The binder covered a largely nonpolar surface on a magnesium chelatase domain-containing protein from Eubacteriales, where strand and loop residues met two helical stretches edged with charged side chains.

Target sequence: MFSKSYCAAILGIEGVPVQVEADVSDGLPCFDMVGFLASEVKEAKERVRIALKNSEFRLPPKRITINLSPADIRKEGTAFDFPIAIAILAASGYVPQENINDCMLIGELSLNGHLQRVNGVLPMTYAAAKHGFKRCLVPMDNVKEGAVVTGIEVIGIQTLHEAVEYL

Starting binder, a 76-residue minibinder: RRRRRKMSAEDAVEVLRLVALVNRSKGLSRREKVRAVKTLIKMIQAVENNEASRVVEKIIERRYGDDVRDVLRRRR

Here is the predicted structure of the unmutated complex.
């Protein structure tokens, strides 16, 4: 199954949307991530894997491939944990794809599946509004920062399970 | 096509618009405003310094003073 979710990268003084593609297929179980990724983004796969397990989402033994595009933008920071997890859940049938097409998803995941505060929510939310996203889901600890931006609905999320119920 | 090596006049207007949104927020505490503005300063410092970036930083420093001086001291 194939899915897409969205986040943003900060490129200098500009926020730029990043598409997170997930493919969950049969084959030798693995979890691979590709794109122009800083070390801390590559580390997201372990946080996401454990957060999904501890939020009572059991990933069957599948081949998981994650692509962050555009390929020519370096992705940094920890905000990609949340959109990666949601993309995997969408590709696994837990989240309807149509419910995330217009959402930007921002957040780091703890091993318990809680969304943690991240830097840059203000410029990322601004980029979401500017690029026509209707909703921006952010860690609850960042919701006030995101809500400063007009023209987009900003929703504070505490846990991965809460996010799935909302979506 | 990622060409953000220097701050354009349009970039400066956008950053100042974000600063104004933070300043006018009724929901953010002073400390939360400072945290948000520090993120904007770090973004400004990630691009090549020019007249526009210096003007934006000066405007921010005037409003926030000592609260943001630690990030401004790292100089570009």
């Amino acid at each position: 199954m194939f899915s897409k979710s969205y986040c943003a990268a900060i490129l200098g003084i500009e926020g730029v949307p990043v598409q997170v593609e997930a493919d969950v297929s049969d084959g030798l179980p693995c979890f691979d991530m590709v794109g122009f990724l800083a070390s801390e983004v590559k580390e997201a796969k372990e946080r996401v894997r454990i957060a999904l397990k501890n939020s009572e989402f059991r990933l069957p033994p599948k081949r998981i491939t994650i692509n962050l595009s555009p390929a020519d933008i370096r992705k940094e920071g920890t905000a990609f944990d949340f959109p990666i997890a949601i993309a995997i859940l969408a590709a696994s049938g837990y989240v309807p794809q149509e419910n995330i097409n217009d959402c930007m998803l921002i957040g780091e995941l703890s091993l318990n599946g809680h969304l943690q505060r991240v830097n840059g929510v203000l410029p990322m939310t601004y980029a979401a509004a500017k690029h026509g996203f209707k909703r921006c889901l952010v860690p609850m600890d960042n919701v006030k920062e995101g809500a400063v931006v007009t023209g987009i609905e900003v929703i504070g999320i505490q846990t991965l399970h809460e996010a799935v119920e909302y979506l | 096509r990622r060409r953000r090596r220097k701050m354009s006049a349009e970039d400066a207007v956008e950053v100042l618009r974000l600063v104004a949104l933070v300043n006018r927020s009724k929901g953010l505490s002073r400390r939360e405003k400072v945290r948000a503005v520090k993120t904007l300063i770090k973004m400004i410092q990630a691009v090549e310094n020019n007249e526009a970036s210096r003007v934006v930083e000066k405007i921010i420093e005037r409003r926030y003073g000592d609260d943001v001086r630690d990030v401004l001291r790292r100089r570009r």

The binder presented two helices and their adjoining loops to a patch running from target I10 and I13, past L122, P123 and Y126, to K144 and V148. All structures and effects on binding described here were computed, and none was measured in an experiment. Each design mutated the binder's parent sequence, meaning the best sequence found up to that point.

## Design 1: V47W

V47W was predicted to weaken binding. In the loop after the binder's second helix, valine had rested against target G12 and I13. Tryptophan kept only G12, and although binder L18 gained target P123, binder L40 lost target L122. The large ring probably fitted this spot less well than a compact side chain.

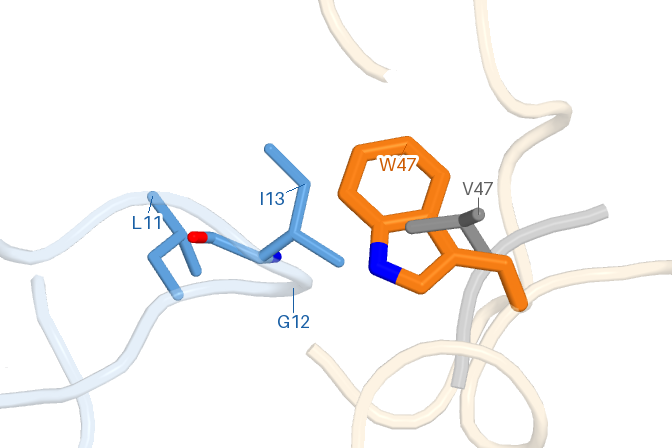
V47W is shown beside target L11, G12 and I13, with the old side chain gray, the new one orange and target residues blue. In every panel, a dashed line is a polar contact in that particular model; a bond that most other predictions lack is treated as absent in the text.

## Design 2: A46Q

A46Q came out behind in the prediction. This alanine in the binder's second helix had no steady contact with the target, and glutamine only grazed target G12. The longer polar side chain found no hydrogen-bond partner there, though the contacts did not clearly explain the loss.

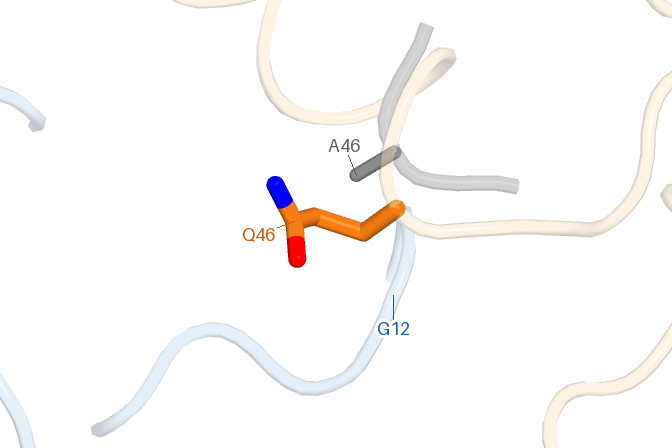
A46Q is shown with target G12.

## Design 3: L21Y

With L21Y, predicted binding weakened. Leucine in the binder's first helix had packed against target V148. Tyrosine kept that contact, reached target Y126 and formed a hydrogen bond to target T150. These additions did not account for the outcome, a reminder that more contacts need not mean a better fit.

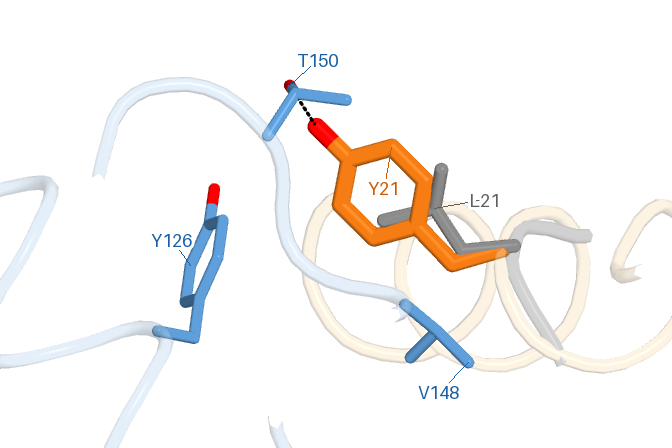
L21Y is shown with target Y126, V148 and T150.

## Design 4: V47R

V47R fell far behind in the prediction. Arginine retained target I13 but lost G12, and its charge gained no partner on the target. Both replacements at this position had thus given up one of valine's two contacts, suggesting that a small nonpolar side chain suited it best.

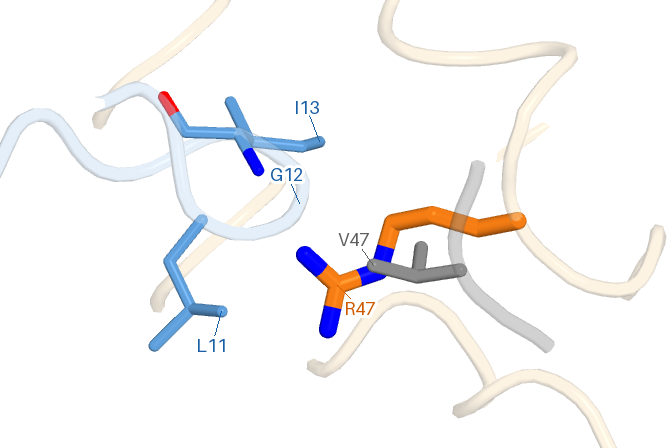
V47R is shown with target L11, G12 and I13.

## Design 5: M43W

M43W was predicted to weaken binding greatly. From the binder's second helix, methionine had lain against target I10, I13 and P123. Tryptophan kept all three and added target N119 and G120. Elsewhere, binder E14 formed a salt bridge with target K130 and binder V22 met target V148, while binder V47 lost target G12. The rigid ring may have shifted the binder into a less favorable position.

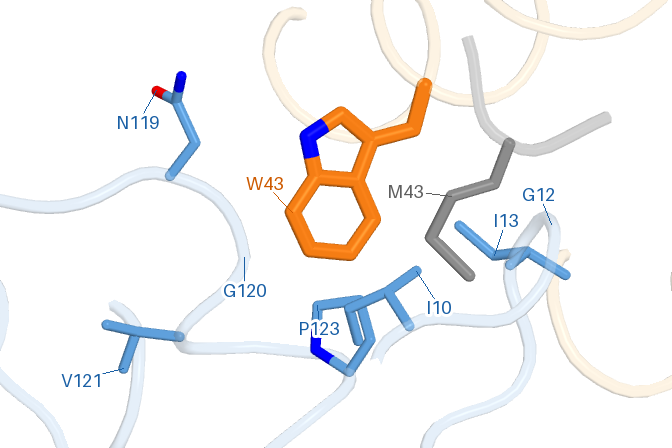
M43W is shown among target I10, G12, I13, N119, G120, V121 and P123.

## Design 6: L28R

The prediction put L28R far behind the parent sequence. Leucine, in the loop between the binder's helices, had packed against target K144 and V148. With arginine, no reliable bound arrangement emerged. A positive charge beside the target's lysine, in place of a nonpolar contact, was a plausible cause.

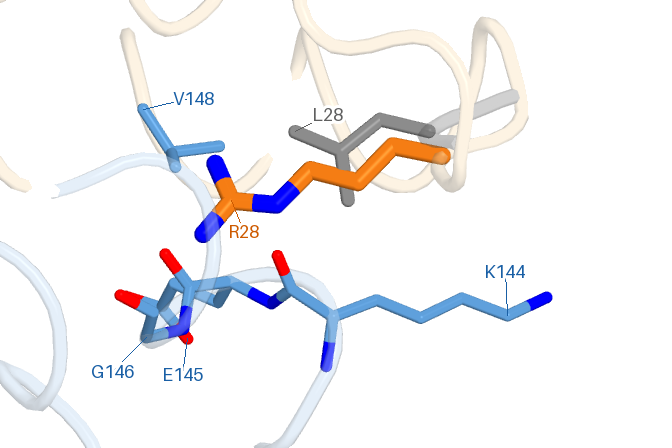
L28R is laid onto the earlier design's pose, near target K144, E145, G146 and V148.

## Design 7: M7V

M7V weakened binding in the prediction. Methionine, in the loop before the binder's first helix, had leaned on target I13, whereas valine hardly reached it. Both are nonpolar, so the difference probably lay in length.

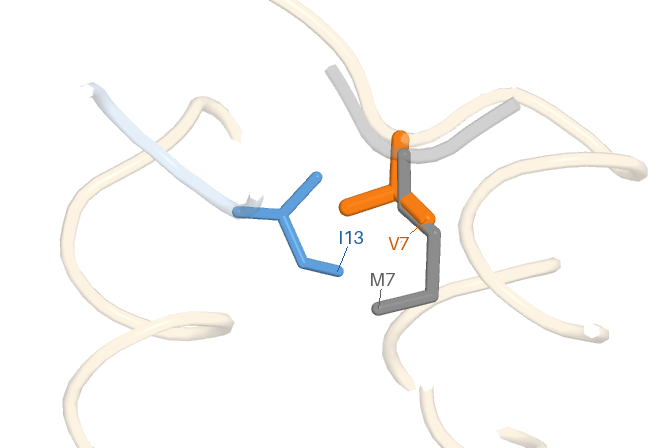
M7V is shown with target I13.

## Design 8: A36G

A36G came out far behind in the prediction. Alanine in the binder's second helix had only brushed target L122, yet the glycine variant could not be placed on the target with confidence. Glycine makes a backbone more flexible, so the mutation may have unsettled the helix itself.

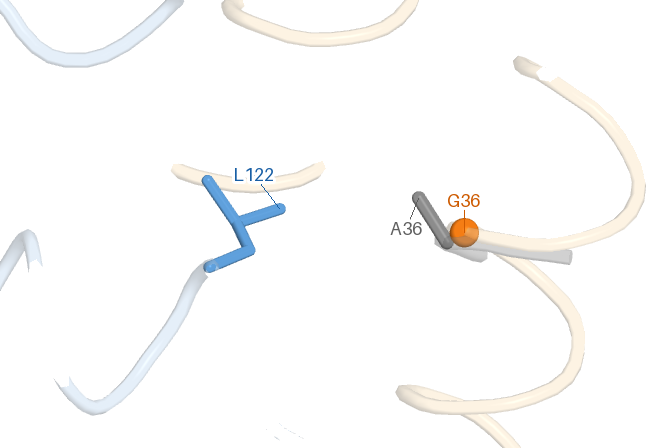
A36G is shown with target L122.

## Design 9: L18Y

For L18Y, the predicted loss of binding was large. Leucine in the binder's first helix had packed against target L122 and Y126, near the middle of the patch. Tyrosine left the binding position uncertain. Its bulk and polar hydroxyl were probably hard to accommodate on this nonpolar surface.

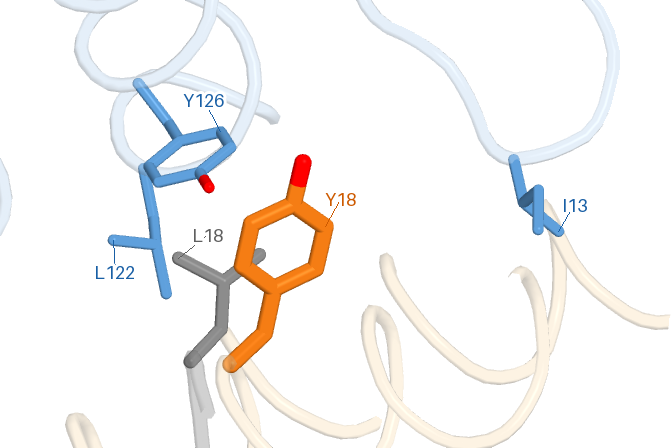
L18Y is shown with target I13, L122 and Y126.

## Design 10: L28M

L28M was predicted to strengthen binding. Methionine kept leucine's contact with target K144 but exchanged V148 for E145. Binder R35 now packed against target R117 and binder A36 against target E145, while binder L40 lost target L122. A flexible, uncharged chain can lie along the carbon stems of lysine and glutamate, which may explain why methionine suited a place where arginine had not. This design became the parent sequence.

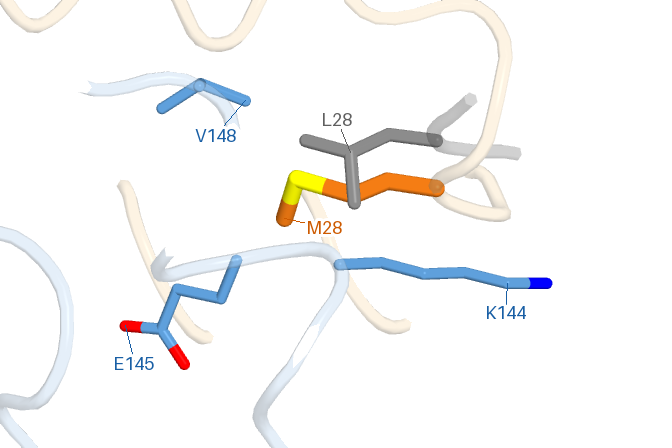
L28M is shown with target K144, E145 and V148.

## Design 11: V22D

V22D, made on the new parent sequence, was predicted to weaken binding sharply. Valine in the binder's first helix had made only light contact with target L122, but aspartate yielded no dependable model of the complex. Burying a negative charge beside nonpolar residues was probably costly.

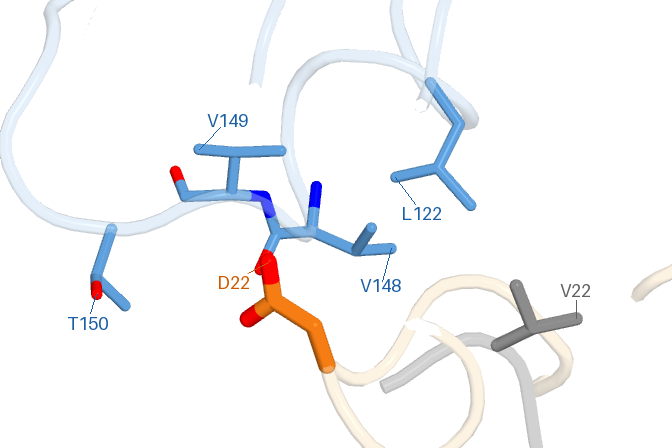
V22D is laid onto the earlier design's pose, near target L122, V148, V149 and T150.

## Design 12: T39V

T39V came out ahead in the prediction. Threonine in the binder's second helix had skimmed target N119, G120 and P123, whereas valine packed against N119. The two have nearly the same shape, with a methyl replacing the hydroxyl, so the gain may have come from removing a polar group that had no partner on the target. The parent sequence now carried L28M+T39V.

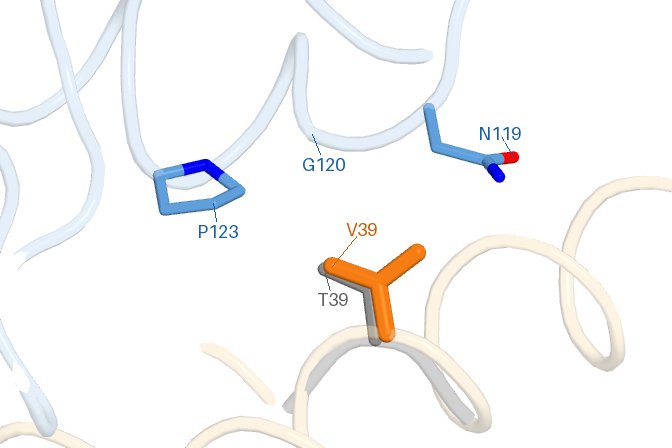
T39V is shown with target N119, G120 and P123.

## Design 13: M28L

M28L, which restored the original loop residue, was predicted to weaken binding. Leucine returned to target V148 and let go of E145. Also lost were the backbone hydrogen bond from binder G27 to target K144, the packing of binder R35 on target R117, and that of binder A36 on target E145. Methionine therefore still helped alongside V39, apparently by seating its neighbors, and it was retained.

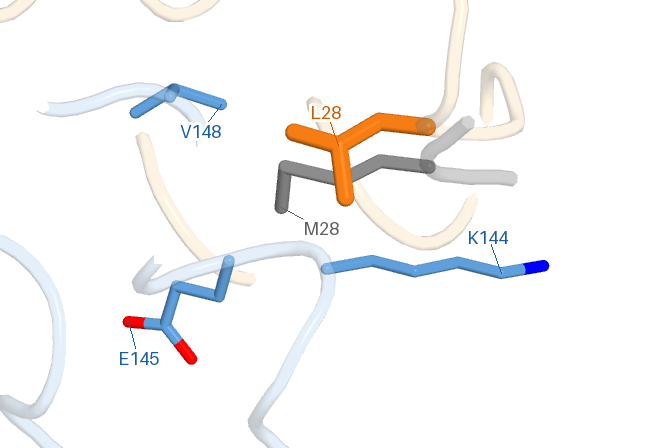
M28L is shown with target K144, E145 and V148.

## Design 14: L18M

L18M left predicted binding essentially unchanged. Methionine kept target L122 and Y126 and added P123. Binder L21 gained contact with target Y126, while binder R17 lost its hydrogen bond to that residue. A flexible nonpolar chain of similar size seemed acceptable here, but the parent sequence kept leucine.

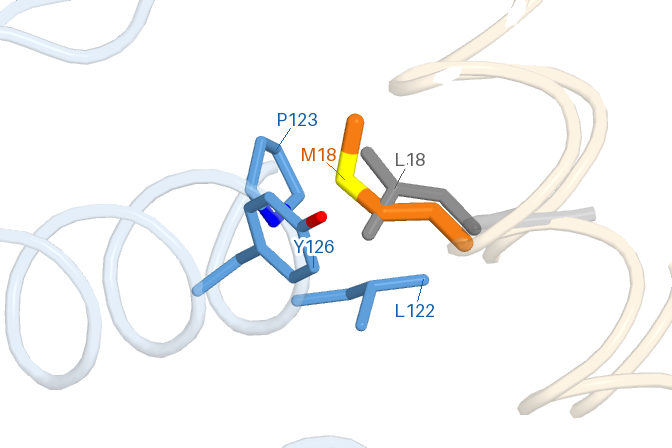
L18M is shown with target L122, P123 and Y126.

## Design 15: L18F

L18F came out behind in the prediction. Phenylalanine also added target P123 to leucine's contacts with L122 and Y126, so contacts alone did not separate it from methionine. Together, the variants suggested that a rigid ring fitted poorly here, and that tyrosine's hydroxyl made matters worse.

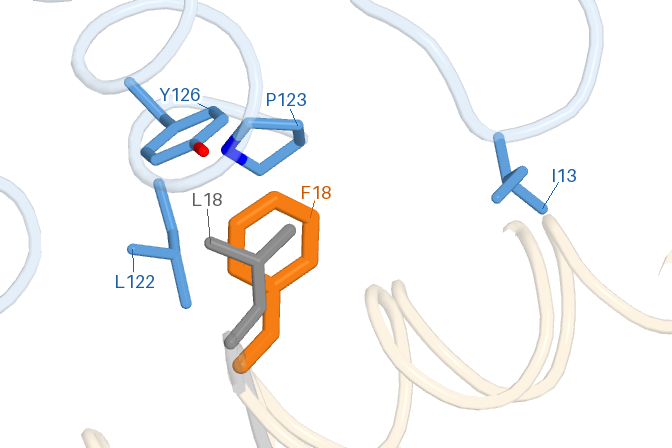
L18F is shown with target I13, L122, P123 and Y126.

## Design 16: R17K

R17K made no appreciable difference to predicted binding. Arginine in the binder's first helix had formed a hydrogen bond to target Y126, which lysine only just touched. That bond apparently contributed little, consistent with its harmless loss in L18M. The parent sequence kept arginine.

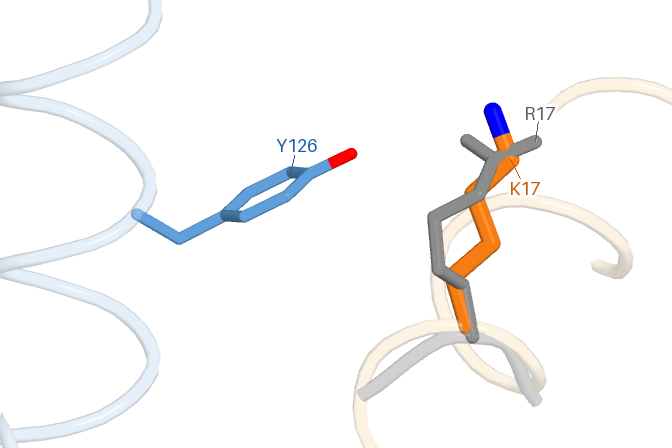
R17K is shown with target Y126.

## Design 17: M43Y

M43Y was predicted to weaken binding. Tyrosine preserved methionine's contacts with target I10, I13 and P123 and added G120, while binder L18 and L40 both gained target P123. As with tryptophan, broader contact brought no benefit, perhaps because a ring could not follow the surface as methionine did.

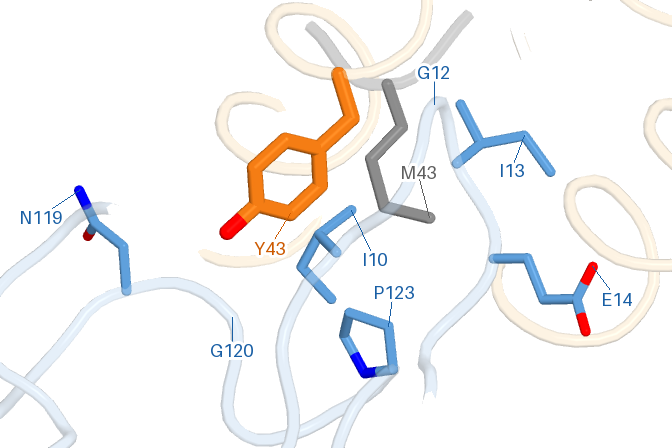
M43Y is shown among target I10, G12, I13, E14, N119, G120 and P123.

## What this target wants from a binder

The best design overall carried L28M+T39V. It came out far ahead of the starting binder in the prediction, with a confidently modelled interface.

Final sequence: RRRRRKMSAEDAVEVLRLVALVNRSKGMSRREKVRAVKVLIKMIQAVENNEASRVVEKIIERRYGDDVRDVLRRRR

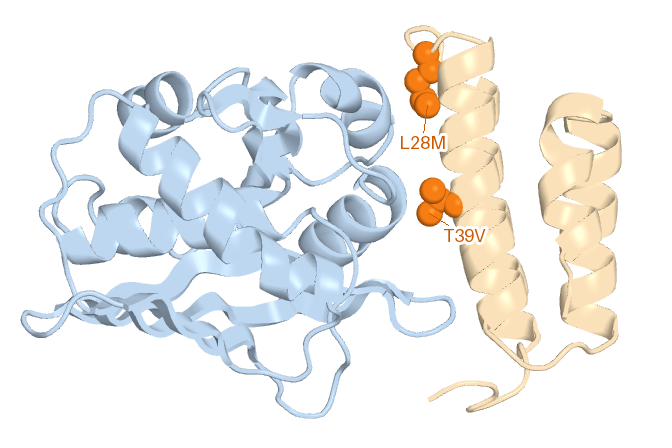
The whole final complex is shown with the target pale blue, the binder pale orange and the side chains that differ from the start as orange spheres.

The predictions favored nonpolar, nonaromatic side chains matched in size to each site. Around target I13, that meant the reach of methionine at binder position 7, compact valine at 47, and methionine at 43, which also covered target I10 and P123. Binder position 18 suited leucine or methionine against target L122 and Y126, and position 21 suited leucine against target V148. Methionine was preferred at binder position 28, along target K144 and E145, and valine at 39, against target N119. Binder E14 also hydrogen-bonded to target Y126 but was never varied, while position 17 accepted arginine or lysine.

The predictions argued against aromatic rings at binder positions 18, 21, 43 and 47, aspartate at 22, arginine at 28 or 47, glutamine at 46 and glycine at 36. Even lightly touching residues mattered, and a close fit appeared to count for more than extra contacts.